User: The target is the FAD assembly factor SdhE from a Gammaproteobacteria bacterium: MCPMTDVDKNKLRWRSRRGLLELDLLLVNFVDDGFDELSPNQQGHYRRLLEEEDPDLLSWFSRSTVAEDPDFQALVEHILLRVQP

The starting binder is a nanobody: QVQLVESGGSLVQPGGSLRLSCAASGRNLSLYRIGWFRQAPGKEREFVAAIRWVDGTTNYADSAKGRFTLSRDNTKNTVYLQMNSLKPDDTAVYYCAAWLILLLVLPADNDAYWGQGTQVTVSS

Co-folded model of the target and the binder:
Amino acid sequence: MCPMTDVDKNKLRWRSRRGLLELDLLLVNFVDDGFDELSPNQQGHYRRLLEEEDPDLLSWFSRSTVAEDPDFQALVEHILLRVQP
Amino acid sequence: QVQLVESGGSLVQPGGSLRLSCAASGRNLSLYRIGWFRQAPGKEREFVAAIRWVDGTTNYADSAKGRFTLSRDNTKNTVYLQMNSLKPDDTAVYYCAAWLILLLVLPADNDAYWGQGTQVTVSS
């Protein structure tokens, strides 16, 4: 499990920008402030999460639906808990 | 971790004006809408107006359109609600709230940070 380089973090930030303002603000903020605190296993789950389609991501992060993959849903909740009561 | 402190509520006569302030503190305000709800005695809390911190986009309830103006001061992290042409029906406790711009519906109590409220009374 390798430490993340500045190049890798910049690539992750780029991939986190979906072109949807609401998601972009949340996910880029998380990459900057929260990603490094995840375990390597959780970091891998985040990378897989970014392969999902924008409508699904928006639906999960807006709490319109719950992700069926428990690793994804745990991350969604973790990311939201950092910024909600 | 957003804290909100309202001020400016007072007694005013019908037709008068009042400006409410909501001072916000916390990280990443760009993630939030900040807005106003109000609750009159015996009534459910209702939405009044909100502003997206990131770009200043506003929206208003029908009861507020044309009479109320929402603005912000980025240097003070403060949102202002300018209320004109006040009517007795505007009497309420006004609450400032902050919730994620991702939230597609108005927030439930647990989905927003709330201030303690400021009383506005419109009476002769």

Where do they meet?

Reply: The site comprises SdhE's helical residues L21, E22, L25, L26, N29, D33, F61, S62 and L80 to V83, plus loop residues R63, Q84 and P85. The nanobody, numbered sequentially, reaches it with all three CDR loops. Every structure and outcome here is a model prediction, not an experimental finding. Each candidate is compared with the template, the best design so far.

User: What happens with the binder mutation L31I, in CDR1?

Reply: It scores about level with the template, which stays. Like leucine, isoleucine rests against the target's L25 and V83, so this greasy patch seems to accept either shape. The hydrogen bond from binder N28 to target N29 disappears at no evident cost.

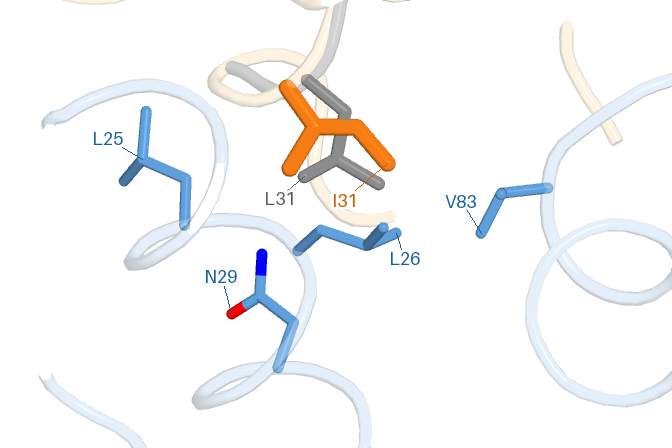
L31I near target L25, L26, N29 and V83, with the old side chain gray, the new one orange and target residues blue. Throughout, dashed lines are the polar contacts of just the one model drawn; some don't hold up in repeat predictions, and the text doesn't count them.

User: And Y32W, next door?

Reply: That scores far below the template. Binder Y32 hydrogen-bonds to the backbone of target V83, whereas the tryptophan candidate has no reliably predicted placement. Tryptophan is bulkier and lacks the hydroxyl, and either difference could matter.

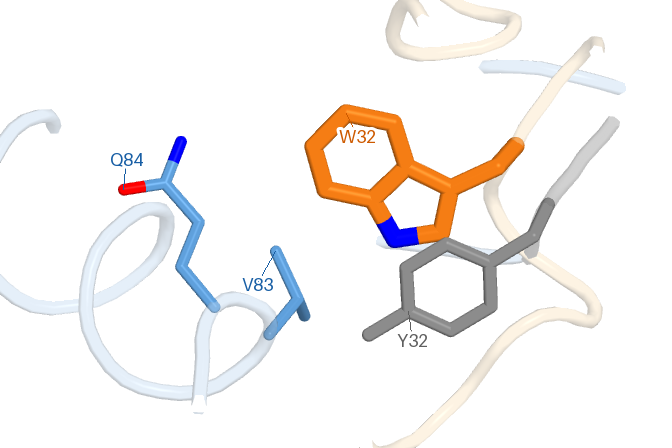
Y32W beside target V83 and Q84.

User: What about Y32L?

Reply: Leucine also scores far below, again without a trustworthy pose. Its side chain cannot hydrogen-bond to the target's V83 backbone. Since both a larger and a smaller replacement fare badly, the position probably needs tyrosine's particular reach and hydroxyl.

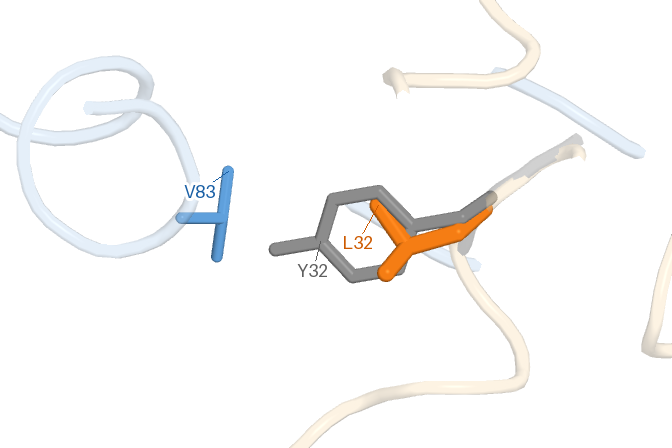
Y32L beside target V83.

User: How does A112G in CDR3 fare?

Reply: The candidate scores on a par with the template and is not kept. Alanine only grazes target P85, and glycine does the same, so the methyl group appears to contribute little.

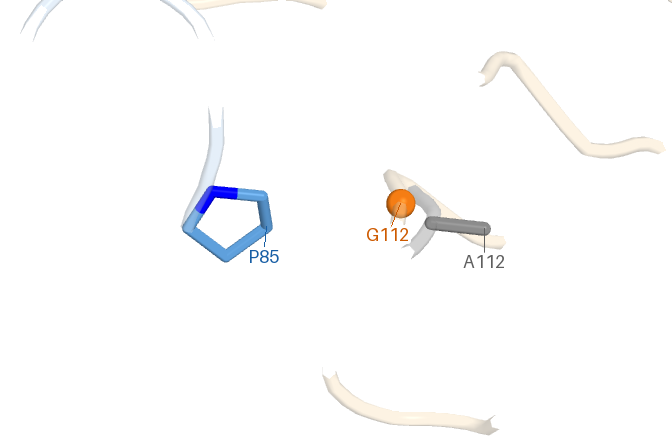
A112G near target P85.

User: What does R52K do in CDR2?

Reply: It scores below the template. Lysine preserves arginine's salt bridge with target E22, while binder N28 loses its hydrogen bond to target N29. L31I loses that bond without penalty, so it is an incomplete explanation. Arginine's broad, flat charged group may simply suit this spot better.

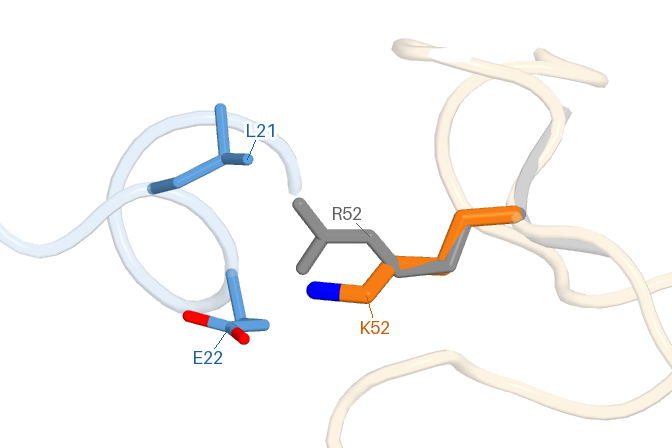
R52K with target L21 and E22.

User: And I101L, in CDR3?

Reply: The two score much the same, so the template stands. Either side chain lies against target E22, presumably along its hydrocarbon stem. Binder R52 loses its salt bridge to E22, suggesting that this bridge alone does not explain arginine's value.

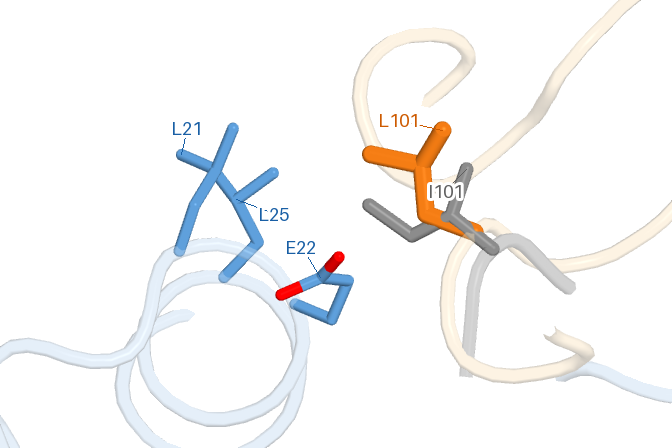
I101L among target L21, E22 and L25.

User: What comes of S30N and R33T in CDR1 together with V105T in CDR3?

Reply: This candidate scores above the template and replaces it. Binder position 30 only brushes target L25 before and after, and positions 33 and 105 make no lasting contact in either form. Elsewhere, binder I101 gains contact with target L25, and binder L102 with target S62. CDR3 may settle more snugly, but no single mutation can take the credit.

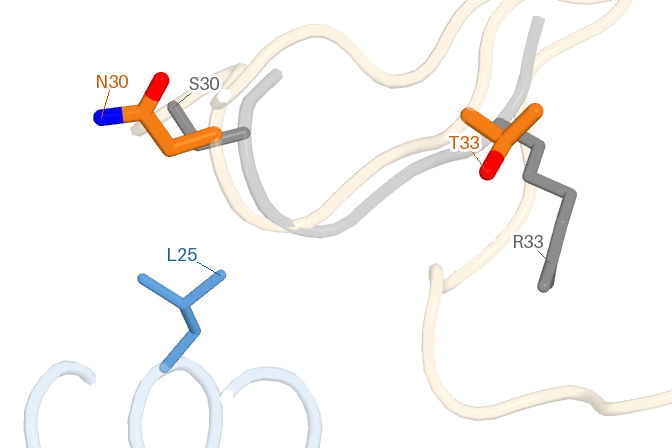
S30N and R33T, shown with target L25.

User: On that template, what about A112K?

Reply: It scores far below. Alanine sits at the fringe of target P85, and with lysine the model cannot place the binder with confidence. Given that glycine is tolerated, the position may need to stay small or uncharged.

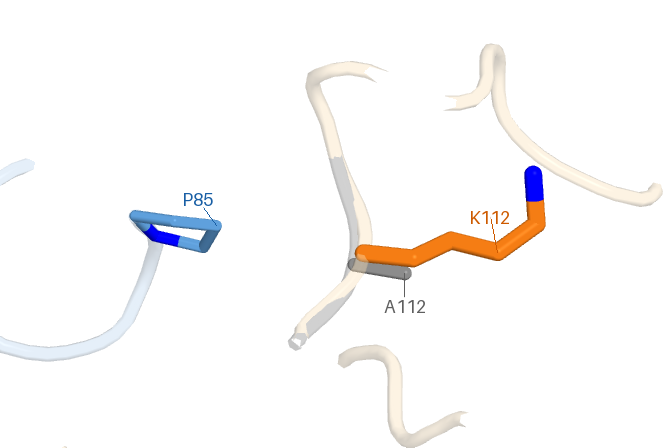
A112K near target P85, with the candidate overlaid on the template's pose.

User: How does L31T compare?

Reply: Threonine scores far below leucine. In this template, binder L31 nestles against target L25, N29 and V83, while the candidate yields no dependable arrangement. Threonine branches like the tolerated isoleucine but is shorter and polar, so it probably covers this largely hydrophobic patch poorly.

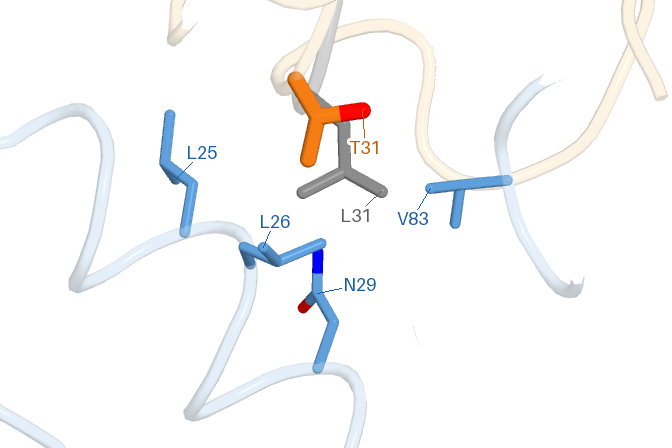
L31T facing target L25, L26, N29 and V83.

User: And L31E?

Reply: This too scores far below the template, with the binding pose left uncertain. In place of leucine's contacts with target L25, N29 and V83, glutamate would bring a charge to a mostly nonpolar surface. Shedding its water there would likely be costly.

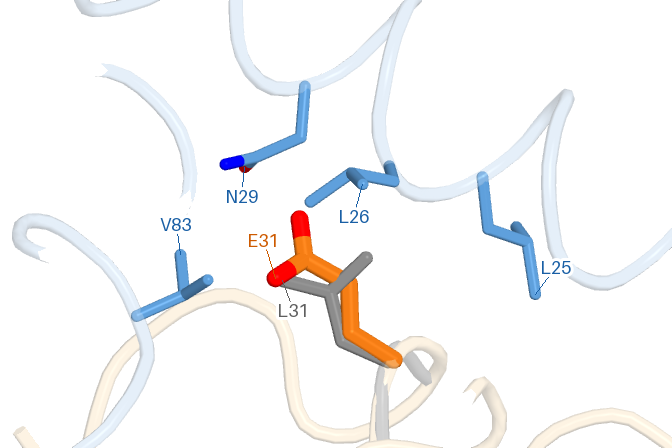
L31E by target L25, L26, N29 and V83, with the candidate overlaid on the template's pose.

User: What if L31Y, Y32L and I101T come together?

Reply: The combination scores far below the template, and no credible complex emerges. It alters the binder's L31 contacts with target L25, N29 and V83, its Y32 bond to the V83 backbone, and its I101 contacts with E22 and L25. Y32L alone is very damaging on the starting design and could suffice here, so the other two cannot be judged separately.

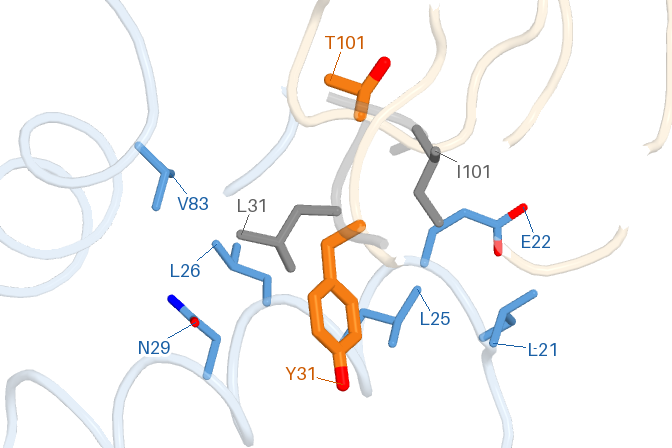
L31Y and I101T with target L21, E22, L25, L26, N29 and V83, the candidate overlaid on the template's pose.

User: What is the effect of L104P in CDR3?

Reply: It scores above the template and is carried forward. Neither leucine nor proline keeps steady contact with SdhE, but the neighboring binder L103 now leans against target S62. Proline restricts the backbone, so it may hold the loop in a shape that presents L103 to the target.

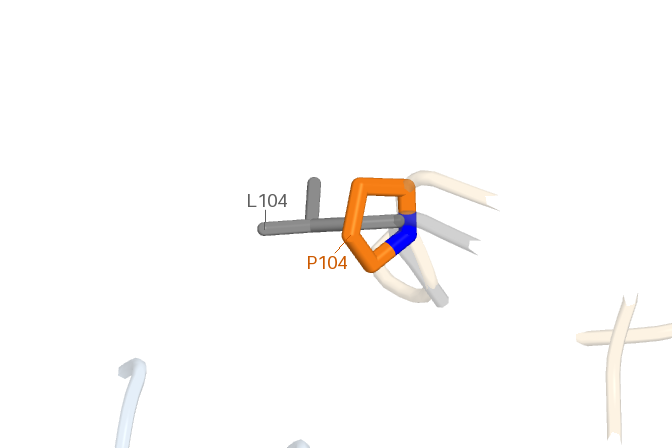
L104P, with no target residue close enough to be drawn.

User: And D111K, in the same loop?

Reply: Lysine scores above aspartate, giving a new template. Binder D111 forms a salt bridge with target R63 in the starting design, but by this stage it merely skims Q84 and P85. K111 lies along target R63 and Q84, although this brings positive charges close together. Contact made by its long chain plausibly outweighs the repulsion.

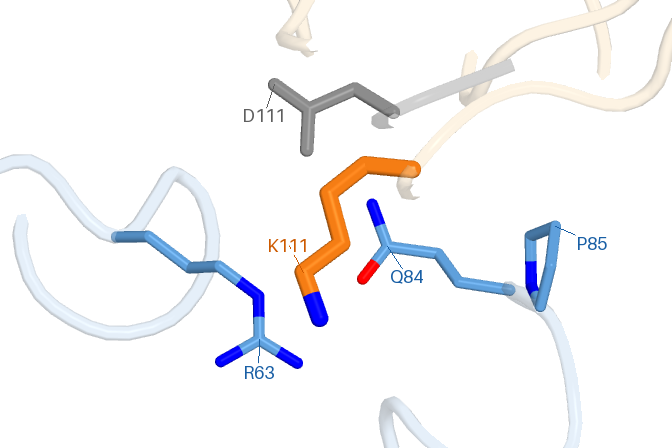
D111K with target R63, Q84 and P85.

User: How about Y113M, further along CDR3?

Reply: The candidate scores far below the template. Tyrosine spans target V83, Q84 and P85, whereas methionine retains only P85. The binder also shifts, and its K111 loses contact with target Q84. A broad, rigid ring seems to brace SdhE's C-terminal end better than a flexible chain does.

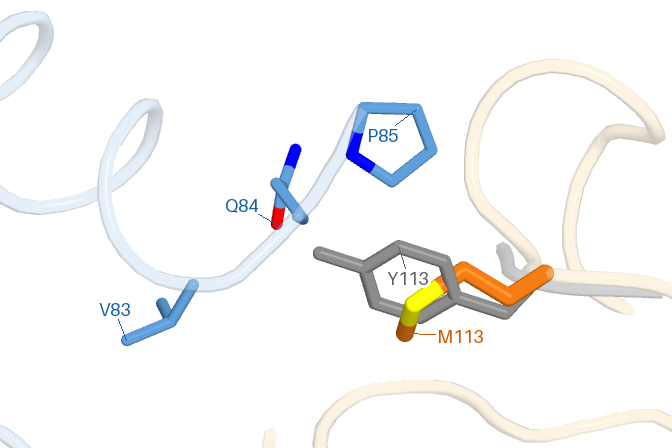
Y113M against target V83, Q84 and P85.

User: What about V54G in CDR2 with L100I and N110G in CDR3?

Reply: Together they score far below the template. Glycine at 54 gives up valine's contact with target L25, and glycine at 110 loses a faint touch on P85. I100 keeps leucine's contacts with target V83 and Q84 and adds a backbone hydrogen bond to Q84. Elsewhere, binder N28 loses its bond to target N29, and binder K111 moves away from R63 and Q84. Lost packing and looser loops are plausible causes, but the mutations cannot be separated.

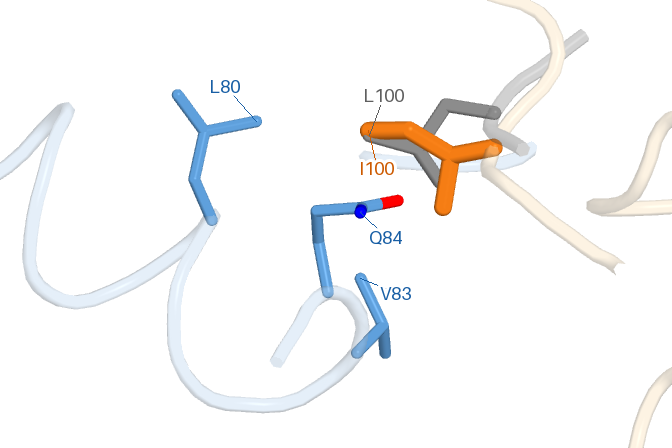
L100I near target L80, V83 and Q84.

User: And R27L, in CDR1?

Reply: Leucine scores far below arginine. In the template, binder R27 forms a salt bridge with target D33, while leucine finds no stable partner. Binder K111 also loses contact with target Q84, and binder Y113 with V83. The charge pair may therefore steady the wider interface.

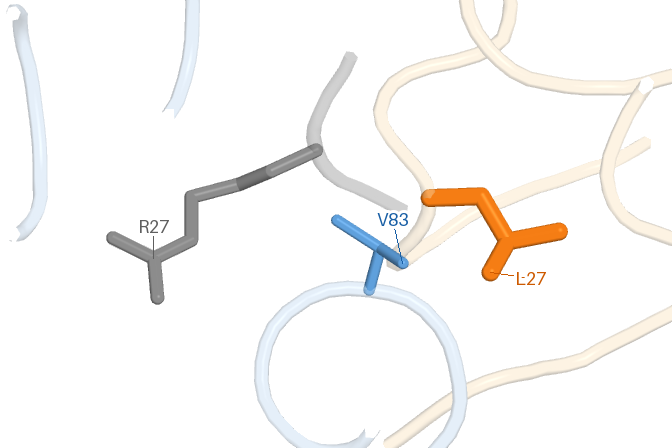
R27L shown with target V83, the template overlaid on the candidate's pose.

User: Which design is best overall?

Reply: The one carrying S30N, R33T, L104P, V105T and D111K scores far above the starting nanobody, and its interface is predicted with confidence.

Its sequence is: QVQLVESGGSLVQPGGSLRLSCAASGRNLNLYTIGWFRQAPGKEREFVAAIRWVDGTTNYADSAKGRFTLSRDNTKNTVYLQMNSLKPDDTAVYYCAAWLILLPTLPADNKAYWGQGTQVTVSS

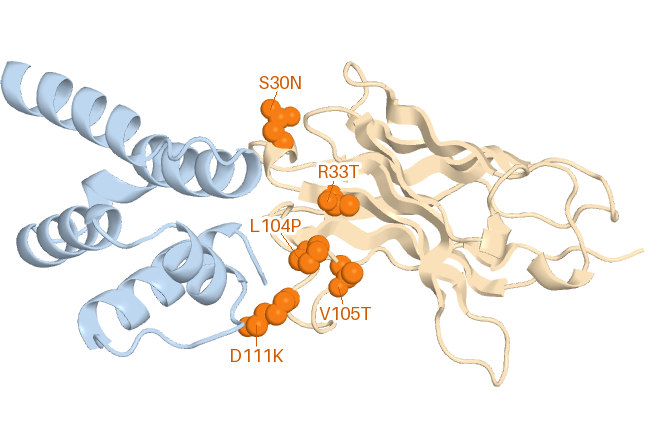
The final complex, with the target pale blue, the binder pale orange and side chains that differ from the start as orange spheres.

User: What does this target want from a binder?

Reply: The predictions favor hydrophobic cover with well-placed polar anchors. Binder position 31 suits leucine or isoleucine against target L25 and V83. Tyrosine is preferred at 32, to bond with the V83 backbone, and at 113, to span V83 through P85. Arginines at 27 and 52 face the acidic D33 and E22.

Aliphatic side chains at binder positions 54 and 100 to 103 complete the modelled interface, reaching target E22, L25, L26, F61, S62, V83 and Q84, though most are not tested individually. Proline at 104 appears to help indirectly, and lysine is favored over aspartate at 111 despite the nearby target R63.

The predictions argue against threonine or glutamate at 31, replacing either tyrosine, removing the charge at 27, and, less strongly, lysine at 52. Position 112 is best left small.